Researcher: The target is a bacterial DUF4258 domain-containing protein, possibly just one domain of it, and the binder is an antibody Fv.

Target: MKRIRLSTHACEQALERGATEAEAEEAIRKGSREPATRGREMCRYNFVFNRTWQGKRYSIKQVAPVIKEEANEIVVITVYTFYF

Starting Fv: VH: EVQLLESGGGLVQPGGSLRLSCAASGFTVGDYRMSWVRQAPGKGLEWVSSIRAESDKTYYADSVKGRFTISRDNSKNTLYLQMNSLRAEDTAVYYCARYRLFDFGSDDLTGVWGQGTTVTVSS VL: QAVLTQPASLSASPGASASLTCTLRSGITVGIFNVYWYQQKPGSPPQYLLRYFSDSEKQQGSGVPSRFSGSKDASANAGILLISGLQSEDEADYYCMIWLGSEWVFGGGTKLTVL

Backbone model:
Amino acid sequence: MKRIRLSTHACEQALERGATEAEAEEAIRKGSREPATRGREMCRYNFVFNRTWQGKRYSIKQVAPVIKEEANEIVVITVYTFYF
Amino acid sequence: EVQLLESGGGLVQPGGSLRLSCAASGFTVGDYRMSWVRQAPGKGLEWVSSIRAESDKTYYADSVKGRFTISRDNSKNTLYLQMNSLRAEDTAVYYCARYRLFDFGSDDLTGVWGQGTTVTVSS
Amino acid sequence: QAVLTQPASLSASPGASASLTCTLRSGITVGIFNVYWYQQKPGSPPQYLLRYFSDSEKQQGSGVPSRFSGSKDASANAGILLISGLQSEDEADYYCMIWLGSEWVFGGGTKLTVL
């Protein structure tokens, strides 16, 4: 398995959006993948949440890293989250 | 205007070879994930192979691994499918398809397809 | 076992609605996939209709009428294509598709008859 490396920006975006680096890595290893522009892919994985985020309660937190797979590593460009 | 035009289909005996071409216009083929999808007579759609944007990373359905090779020539803006060791079950219409890449905040039109080229494998 | 399962056929009356299902295999959860839908008429290549991930993340294909819409039924582990106000020209084969890893995976298709 290739090494996963989060950029500084990706770490900051994950934190701001309520995701851990471990959750982003799990989404890459276990989640769906879909091609994106510029040789990137979007990954997605749902975590049971059942908590409040920004004043609203949600059952599911989806963690969605945007990655670029290179020869020897997977680089995480950014991380999105979706709550529903 | 984005267009894809397949060619190179025909009648071939089992064990034979064919090379399909897909000429692209209106976009640069190397900037997109490109795929071949086939459809046997009276059957559903079956993904065959893809080539990744900006790299030579290729992907194949298990049914064609080791026999088919996808490639592109950016100077001719053309996608290829080299088909070797053909079998009767490879008989199908072969479509070239551009996956419109997921792009946050832009027009995300998915699935530009060519008109197809027919491959018939029979004795 | 098939990754995506669609009923082989479905009939509905003009003006009615048709709900076409695309059920994912056990162990593959619909909630993390864009479900893509294609229409194919005889003698023609498939045409992209739409993709659906959620009500806030979806995309209609260019020129596709708004009476085509997507949804999901999480309890059935299925993507759904809803066609409302059925017209005779909606009679076609319909395929769902997901990305599974780096592969396109299609359902077997549903033949919709409008009568």

Where do they meet?

Modeller: Mostly on target strands, around Ser32 to Thr37, Met42 to Asn46, Gln62 and Tyr80, plus the loop at Arg38. Numbering is sequential along each chain, and binder residues carry VH or VL. Every structure and outcome here comes from computation, with no assay behind it. Each round modifies the incumbent, the best design so far, and is judged against it.

Researcher: How do VH p.Glu54Ile, p.Leu101Ile and p.Asp103Gly alter recognition?

Modeller: Predicted recognition worsens greatly. Originally, VH Glu54 rests against target Arg38, VH Leu101 against target Pro35 to Thr37, and VH Asp103 against target Thr37. The variant cannot be placed reliably. Glycine may loosen CDR-H3, but no substitution is isolated.

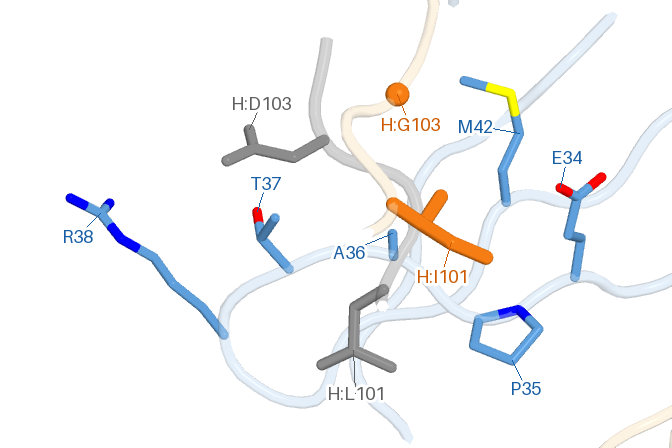
VH p.Leu101Ile and p.Asp103Gly near target Glu34 to Arg38, with old side chains gray, new ones orange and target residues blue. The close-ups each come from a single predicted structure, whose polar contacts are dashed; some don't hold up in repeat predictions, and the text doesn't count them.

Researcher: After VH p.Glu54Tyr and p.Phe104Glu with VL p.Trp99Tyr, is binding more or less avid?

Modeller: Less avid, the prediction says. VH Phe104 starts against target Met42, Val66 and Tyr80, and VL Trp99 against target Glu34 and Pro35. Reducing that nonpolar cover may hurt, though the new arrangement is uncertain.

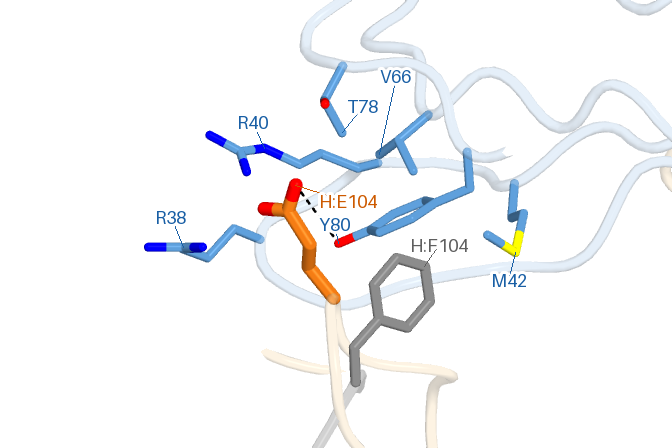
VH p.Phe104Glu near target Met42, Val66 and Tyr80.

Researcher: Are VH p.Arg33Phe, p.Arg52Trp and p.Phe102Trp expected to enhance or reduce affinity?

Modeller: They are expected to reduce it. VH Arg33 touches target Pro35, VH Arg52 hydrogen-bonds to the target backbone at Gly39 and Glu69, and VH Phe102 pairs its backbone with target Pro35 and Thr37. Bulky rings might disrupt these contacts, but no dependable pose emerges.

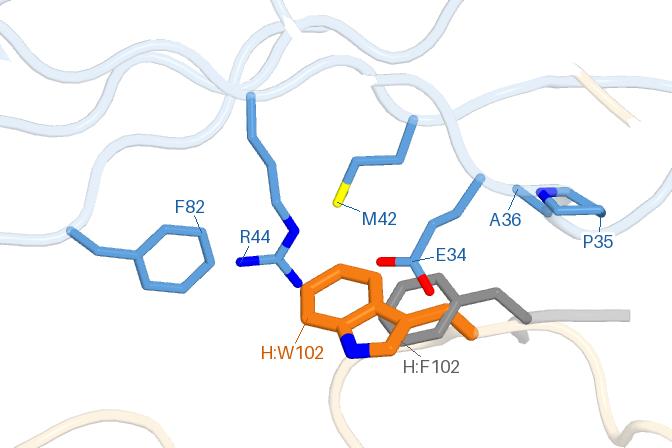
VH p.Phe102Trp near target Pro35, Ala36 and Met42.

Researcher: Does VL p.Asn34Lys make the binder stick better?

Modeller: No, predicted binding is much worse. VL Asn34, in CDR-L1, hydrogen-bonds to target Glu34. Lysine offers a complementary charge, yet the variant has no trustworthy placement, suggesting that a short amide fits better.

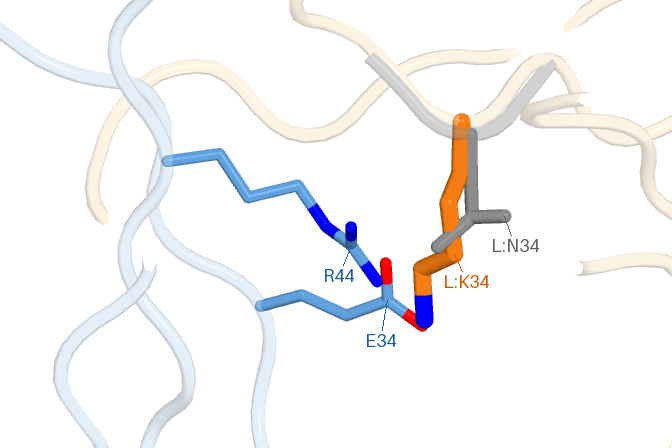
VL p.Asn34Lys, overlaid on the incumbent's pose, near target Glu34 and Arg44.

Researcher: In what direction, if any, would VH p.Tyr99Phe move binding?

Modeller: Sharply downward, as modelled. VH Tyr99, in CDR-H3, also hydrogen-bonds to target Glu34. The new contacts are uncertain, but phenylalanine lacks only the hydroxyl, so that group probably matters in this design.

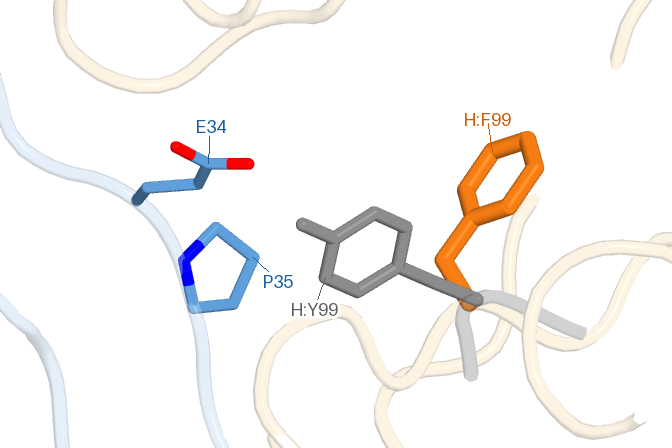
VH p.Tyr99Phe near target Glu34 and Pro35.

Researcher: How would you classify VH p.Arg33Met, p.Glu54Trp and p.Tyr99Arg together?

Modeller: Strongly affinity-reducing, by prediction. The original residues meet target Pro35, Arg38 and Glu34 respectively; their replacements cannot be located confidently. Losing the tyrosine again is a plausible contributor.

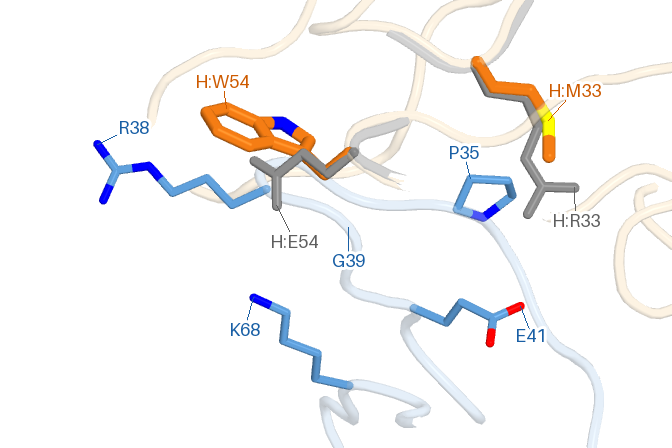
VH p.Glu54Trp and p.Arg33Met, overlaid on the incumbent's pose, near target Pro35 and Arg38.

Researcher: What happens to recognition with VH p.Tyr99Phe and p.Asp103Ile plus VL p.Tyr36Phe?

Modeller: Computed recognition falls steeply. Both tyrosines donate hydrogen bonds to target Glu34, which phenylalanine cannot do. Without a reliable pose, the effect of isoleucine beside target Thr37 is unclear. The starting design remains the incumbent.

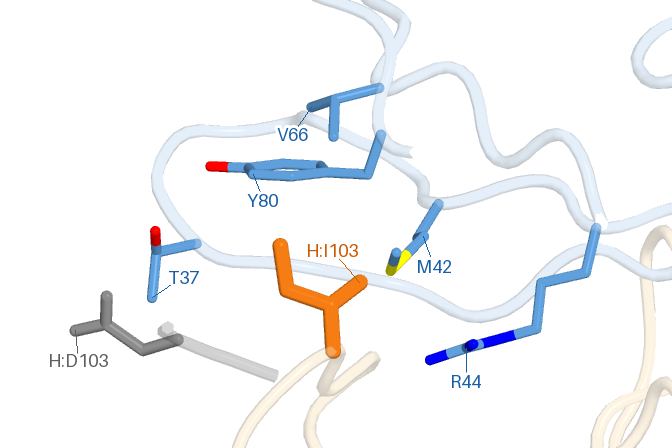
VH p.Asp103Ile, overlaid on the incumbent's pose, near target Thr37 and Met42.

Researcher: After VL p.Phe53Met, does the Fv bind more or less avidly?

Modeller: Far more avidly in the prediction, making this the incumbent. In CDR-L2, methionine lies against target Arg44 and Gln62 as phenylalanine does, while VL Glu57 gains contact with target Phe82. A flexible nonpolar chain may let the loop settle better, although the contacts hardly explain so large a gain.

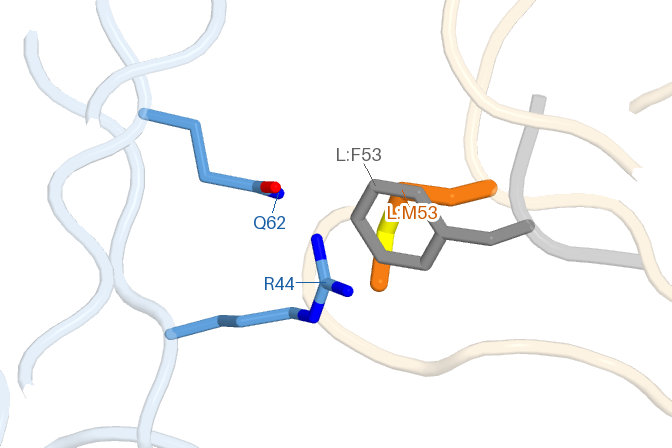
VL p.Phe53Met near target Arg44 and Gln62.

Researcher: Should VH p.Glu54Gly with VL p.Asn34Asp and p.Met53Gln enhance or reduce affinity?

Modeller: A large reduction is expected. Glycine removes the side chain touching target Arg38, aspartate would put negative charge beside target Glu34, and glutamine makes VL position 53 polar. Any could contribute, and the variant's placement is unresolved.

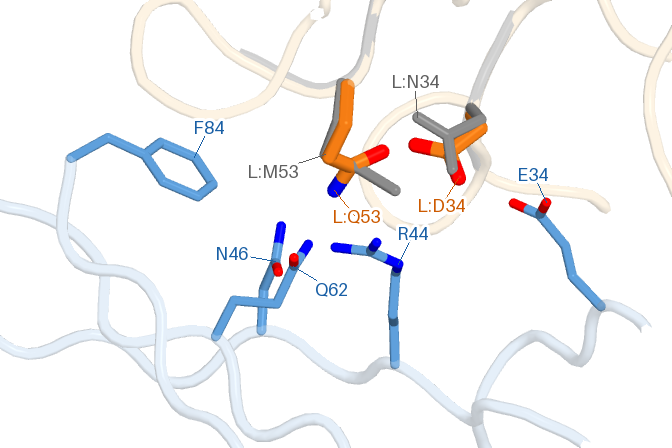
VL p.Met53Gln and p.Asn34Asp, overlaid on the incumbent's pose, near target Glu34, Arg44 and Gln62.

Researcher: Does VH p.Phe102Trp alone improve the grip?

Modeller: No, predicted binding stays roughly level, so it is not kept. Either ring leans on target Met42, which VH Phe104 also reaches in the variant. The position apparently accommodates a larger aromatic.

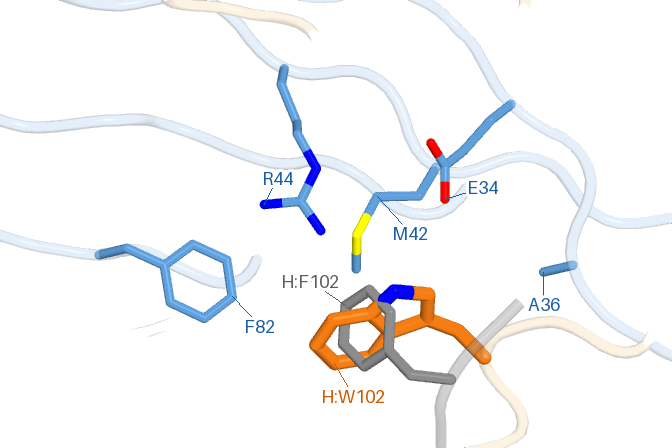
VH p.Phe102Trp near target Ala36, Met42 and Phe82.

Researcher: Which way would VH p.Leu101Glu shift binding?

Modeller: Modelled binding stays about put, and the incumbent stands. Leucine touches target Glu34, Pro35, Ala36 and Met42; glutamate touches Pro35 to Thr37, and VH Phe102 gains a backbone hydrogen bond with target Thr37. The gains and losses may cancel.

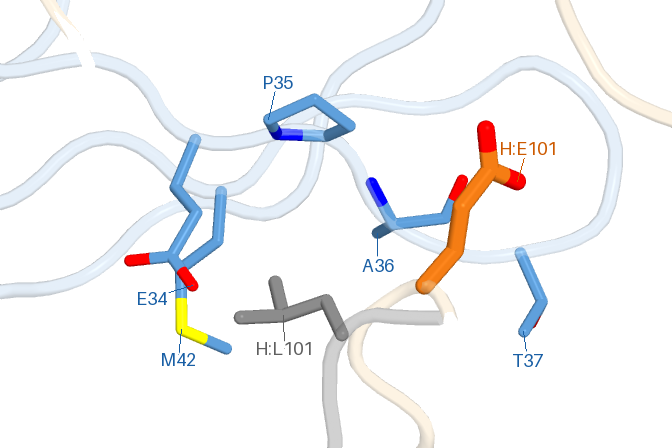
VH p.Leu101Glu near target Glu34 to Thr37 and Met42.

Researcher: Classify VH p.Phe102Trp and p.Phe104Glu with VL p.Glu57Asp.

Modeller: Affinity-enhancing, by prediction, and all three carry forward. VH Trp102 reaches target Tyr80 as well as Met42. VH Glu104 only grazes target Tyr80, whereas phenylalanine covers Tyr80 and Phe82. VL Asp57 keeps contact with target Phe82 and adds a salt bridge to Arg44. The shorter acid may position its charge better, but the credit cannot be divided.

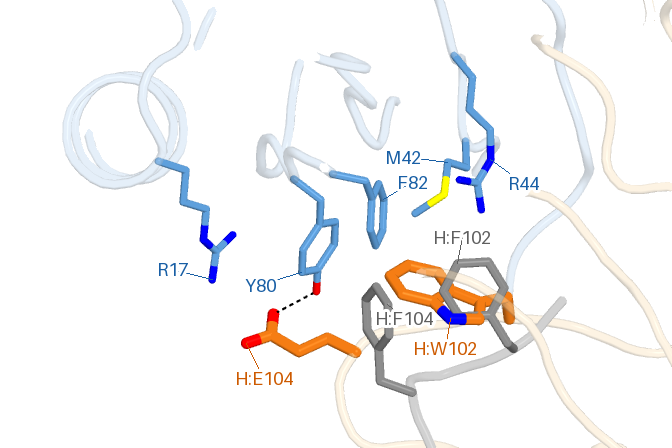
VH p.Phe102Trp and p.Phe104Glu near target Met42, Tyr80 and Phe82.

Researcher: How does VH p.Arg100Pro alter recognition?

Modeller: Predicted recognition is essentially unchanged, so the incumbent stays. Neither residue makes lasting contact with the target, and CDR-H3 seems to tolerate proline's restricted backbone here.

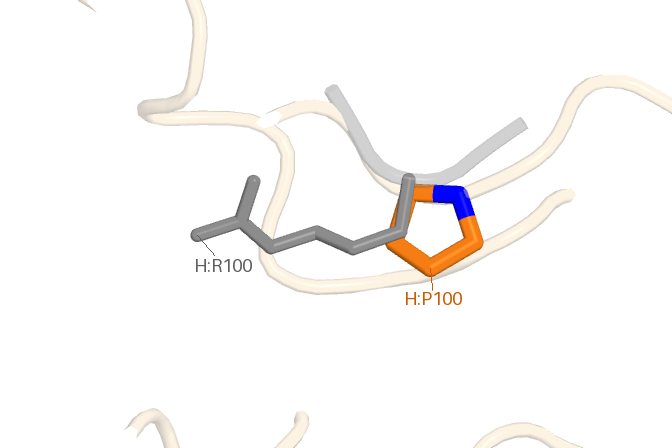
VH p.Arg100Pro, with no target residue near enough to draw.

Researcher: Is binding more or less avid after VL p.Gly31Leu, p.Ser54Leu and p.Trp99Asn?

Modeller: Much less avid, as computed. The VL Gly31 backbone hydrogen-bonds to target Asn46 and Gln62, which leucine merely brushes. VL Asn99 keeps tryptophan's contact with target Glu34 but loses Pro35, and VL Met53 loses target Gln62. VL Leu54 adds target Phe82 to serine's contact with Phe84, apparently without compensating.

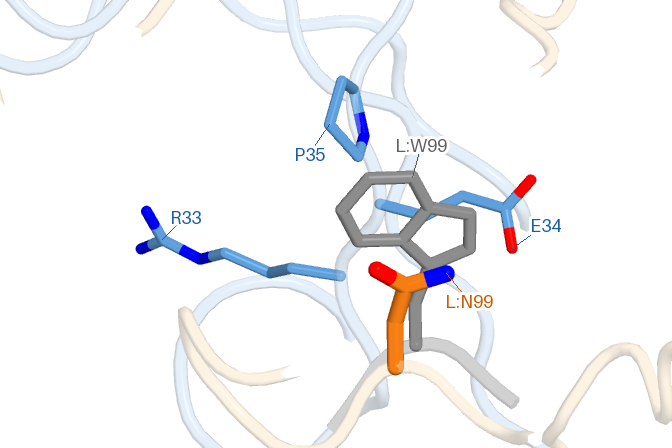
VL p.Trp99Asn near target Arg33, Glu34 and Pro35.

Researcher: Would VH p.Trp102Leu with VL p.Met53Gln and p.Asp57Gln enhance or reduce affinity?

Modeller: They are expected to reduce it greatly. VH Leu102 keeps target Met42 but trades Tyr80 for Glu34 and Ala36. VL Gln53 loses target Gln62, and VL Gln57 replaces the salt bridge with hydrogen bonds to target Arg44 and Gln62. VH Glu104 gains target Thr37, but the lost charge pairing and packing may matter more.

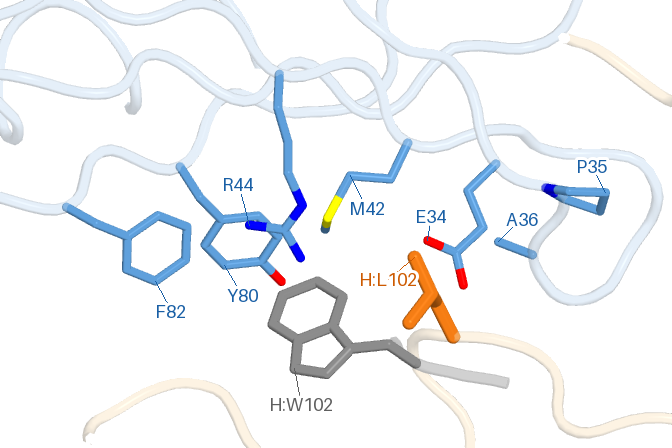
VH p.Trp102Leu near target Glu34, Ala36, Met42 and Tyr80.

Researcher: Do VH p.Arg33Leu, p.Arg100Pro and p.Leu101Glu make the binder stick better?

Modeller: Yes, predicted binding improves, and all three are kept. VH Leu33 retains contact with target Pro35, VH Pro100 still has no steady partner, and VH Glu101 adds target Thr37 to Pro35 and Ala36. VH Trp102 gains backbone pairing with target Pro35 and Thr37, and VL Ser56 bonds to the target Tyr83 backbone, while VH Arg52 loses its bond to target Gly39. CDR-H3 may align better with the strand. The proline and glutamate are each neutral alone in earlier rounds, but could cooperate, so leucine cannot take sole credit.

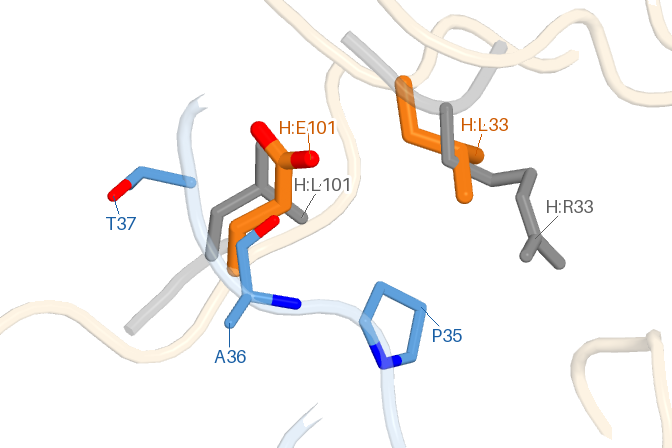
VH p.Leu101Glu and p.Arg33Leu near target Pro35, Ala36 and Thr37.

Researcher: Which design is best overall?

Modeller: This incumbent, with a confidently modelled interface and far better predicted binding than the start. It carries VH p.Arg33Leu, p.Arg100Pro, p.Leu101Glu, p.Phe102Trp and p.Phe104Glu, plus VL p.Phe53Met and p.Glu57Asp.

Final Fv: VH: EVQLLESGGGLVQPGGSLRLSCAASGFTVGDYLMSWVRQAPGKGLEWVSSIRAESDKTYYADSVKGRFTISRDNSKNTLYLQMNSLRAEDTAVYYCARYPEWDEGSDDLTGVWGQGTTVTVSS VL: QAVLTQPASLSASPGASASLTCTLRSGITVGIFNVYWYQQKPGSPPQYLLRYMSDSDKQQGSGVPSRFSGSKDASANAGILLISGLQSEDEADYYCMIWLGSEWVFGGGTKLTVL

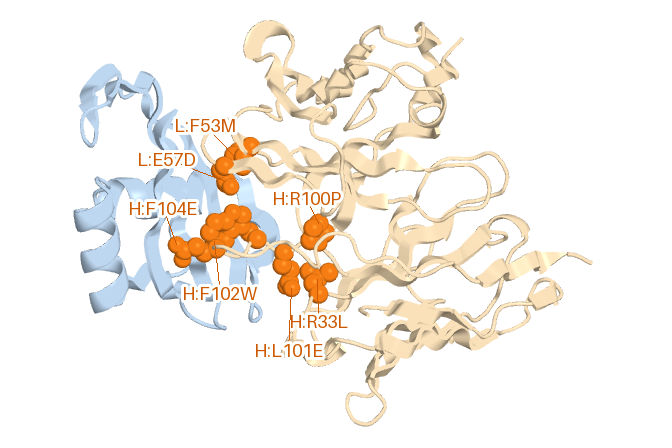
The final complex, with the target pale blue, the binder pale orange and side chains that differ from the start as orange spheres.

Researcher: What does this target want from a binder?

Modeller: The predictions favor neutral hydrogen-bond donors around target Glu34: VL Asn34 and, less directly tested, VL Tyr36. They also favor keeping VH Tyr99, although it ends up against target Pro35. Along target Pro35 to Thr37, they favor backbone pairing through VH position 102, with an aromatic side chain over target Met42 and Tyr80. Near target Arg44, methionine at VL position 53 has the clearest support, accompanied in the best design by a short acid at VL position 57.

They disfavor lysine at VL position 34 and losing the VH Tyr99 hydroxyl. On weaker evidence from combined substitutions, they also disfavor aspartate at VL position 34, glutamine at VL position 53, enlarging VL Gly31, shrinking VL Trp99 and replacing VH Glu54.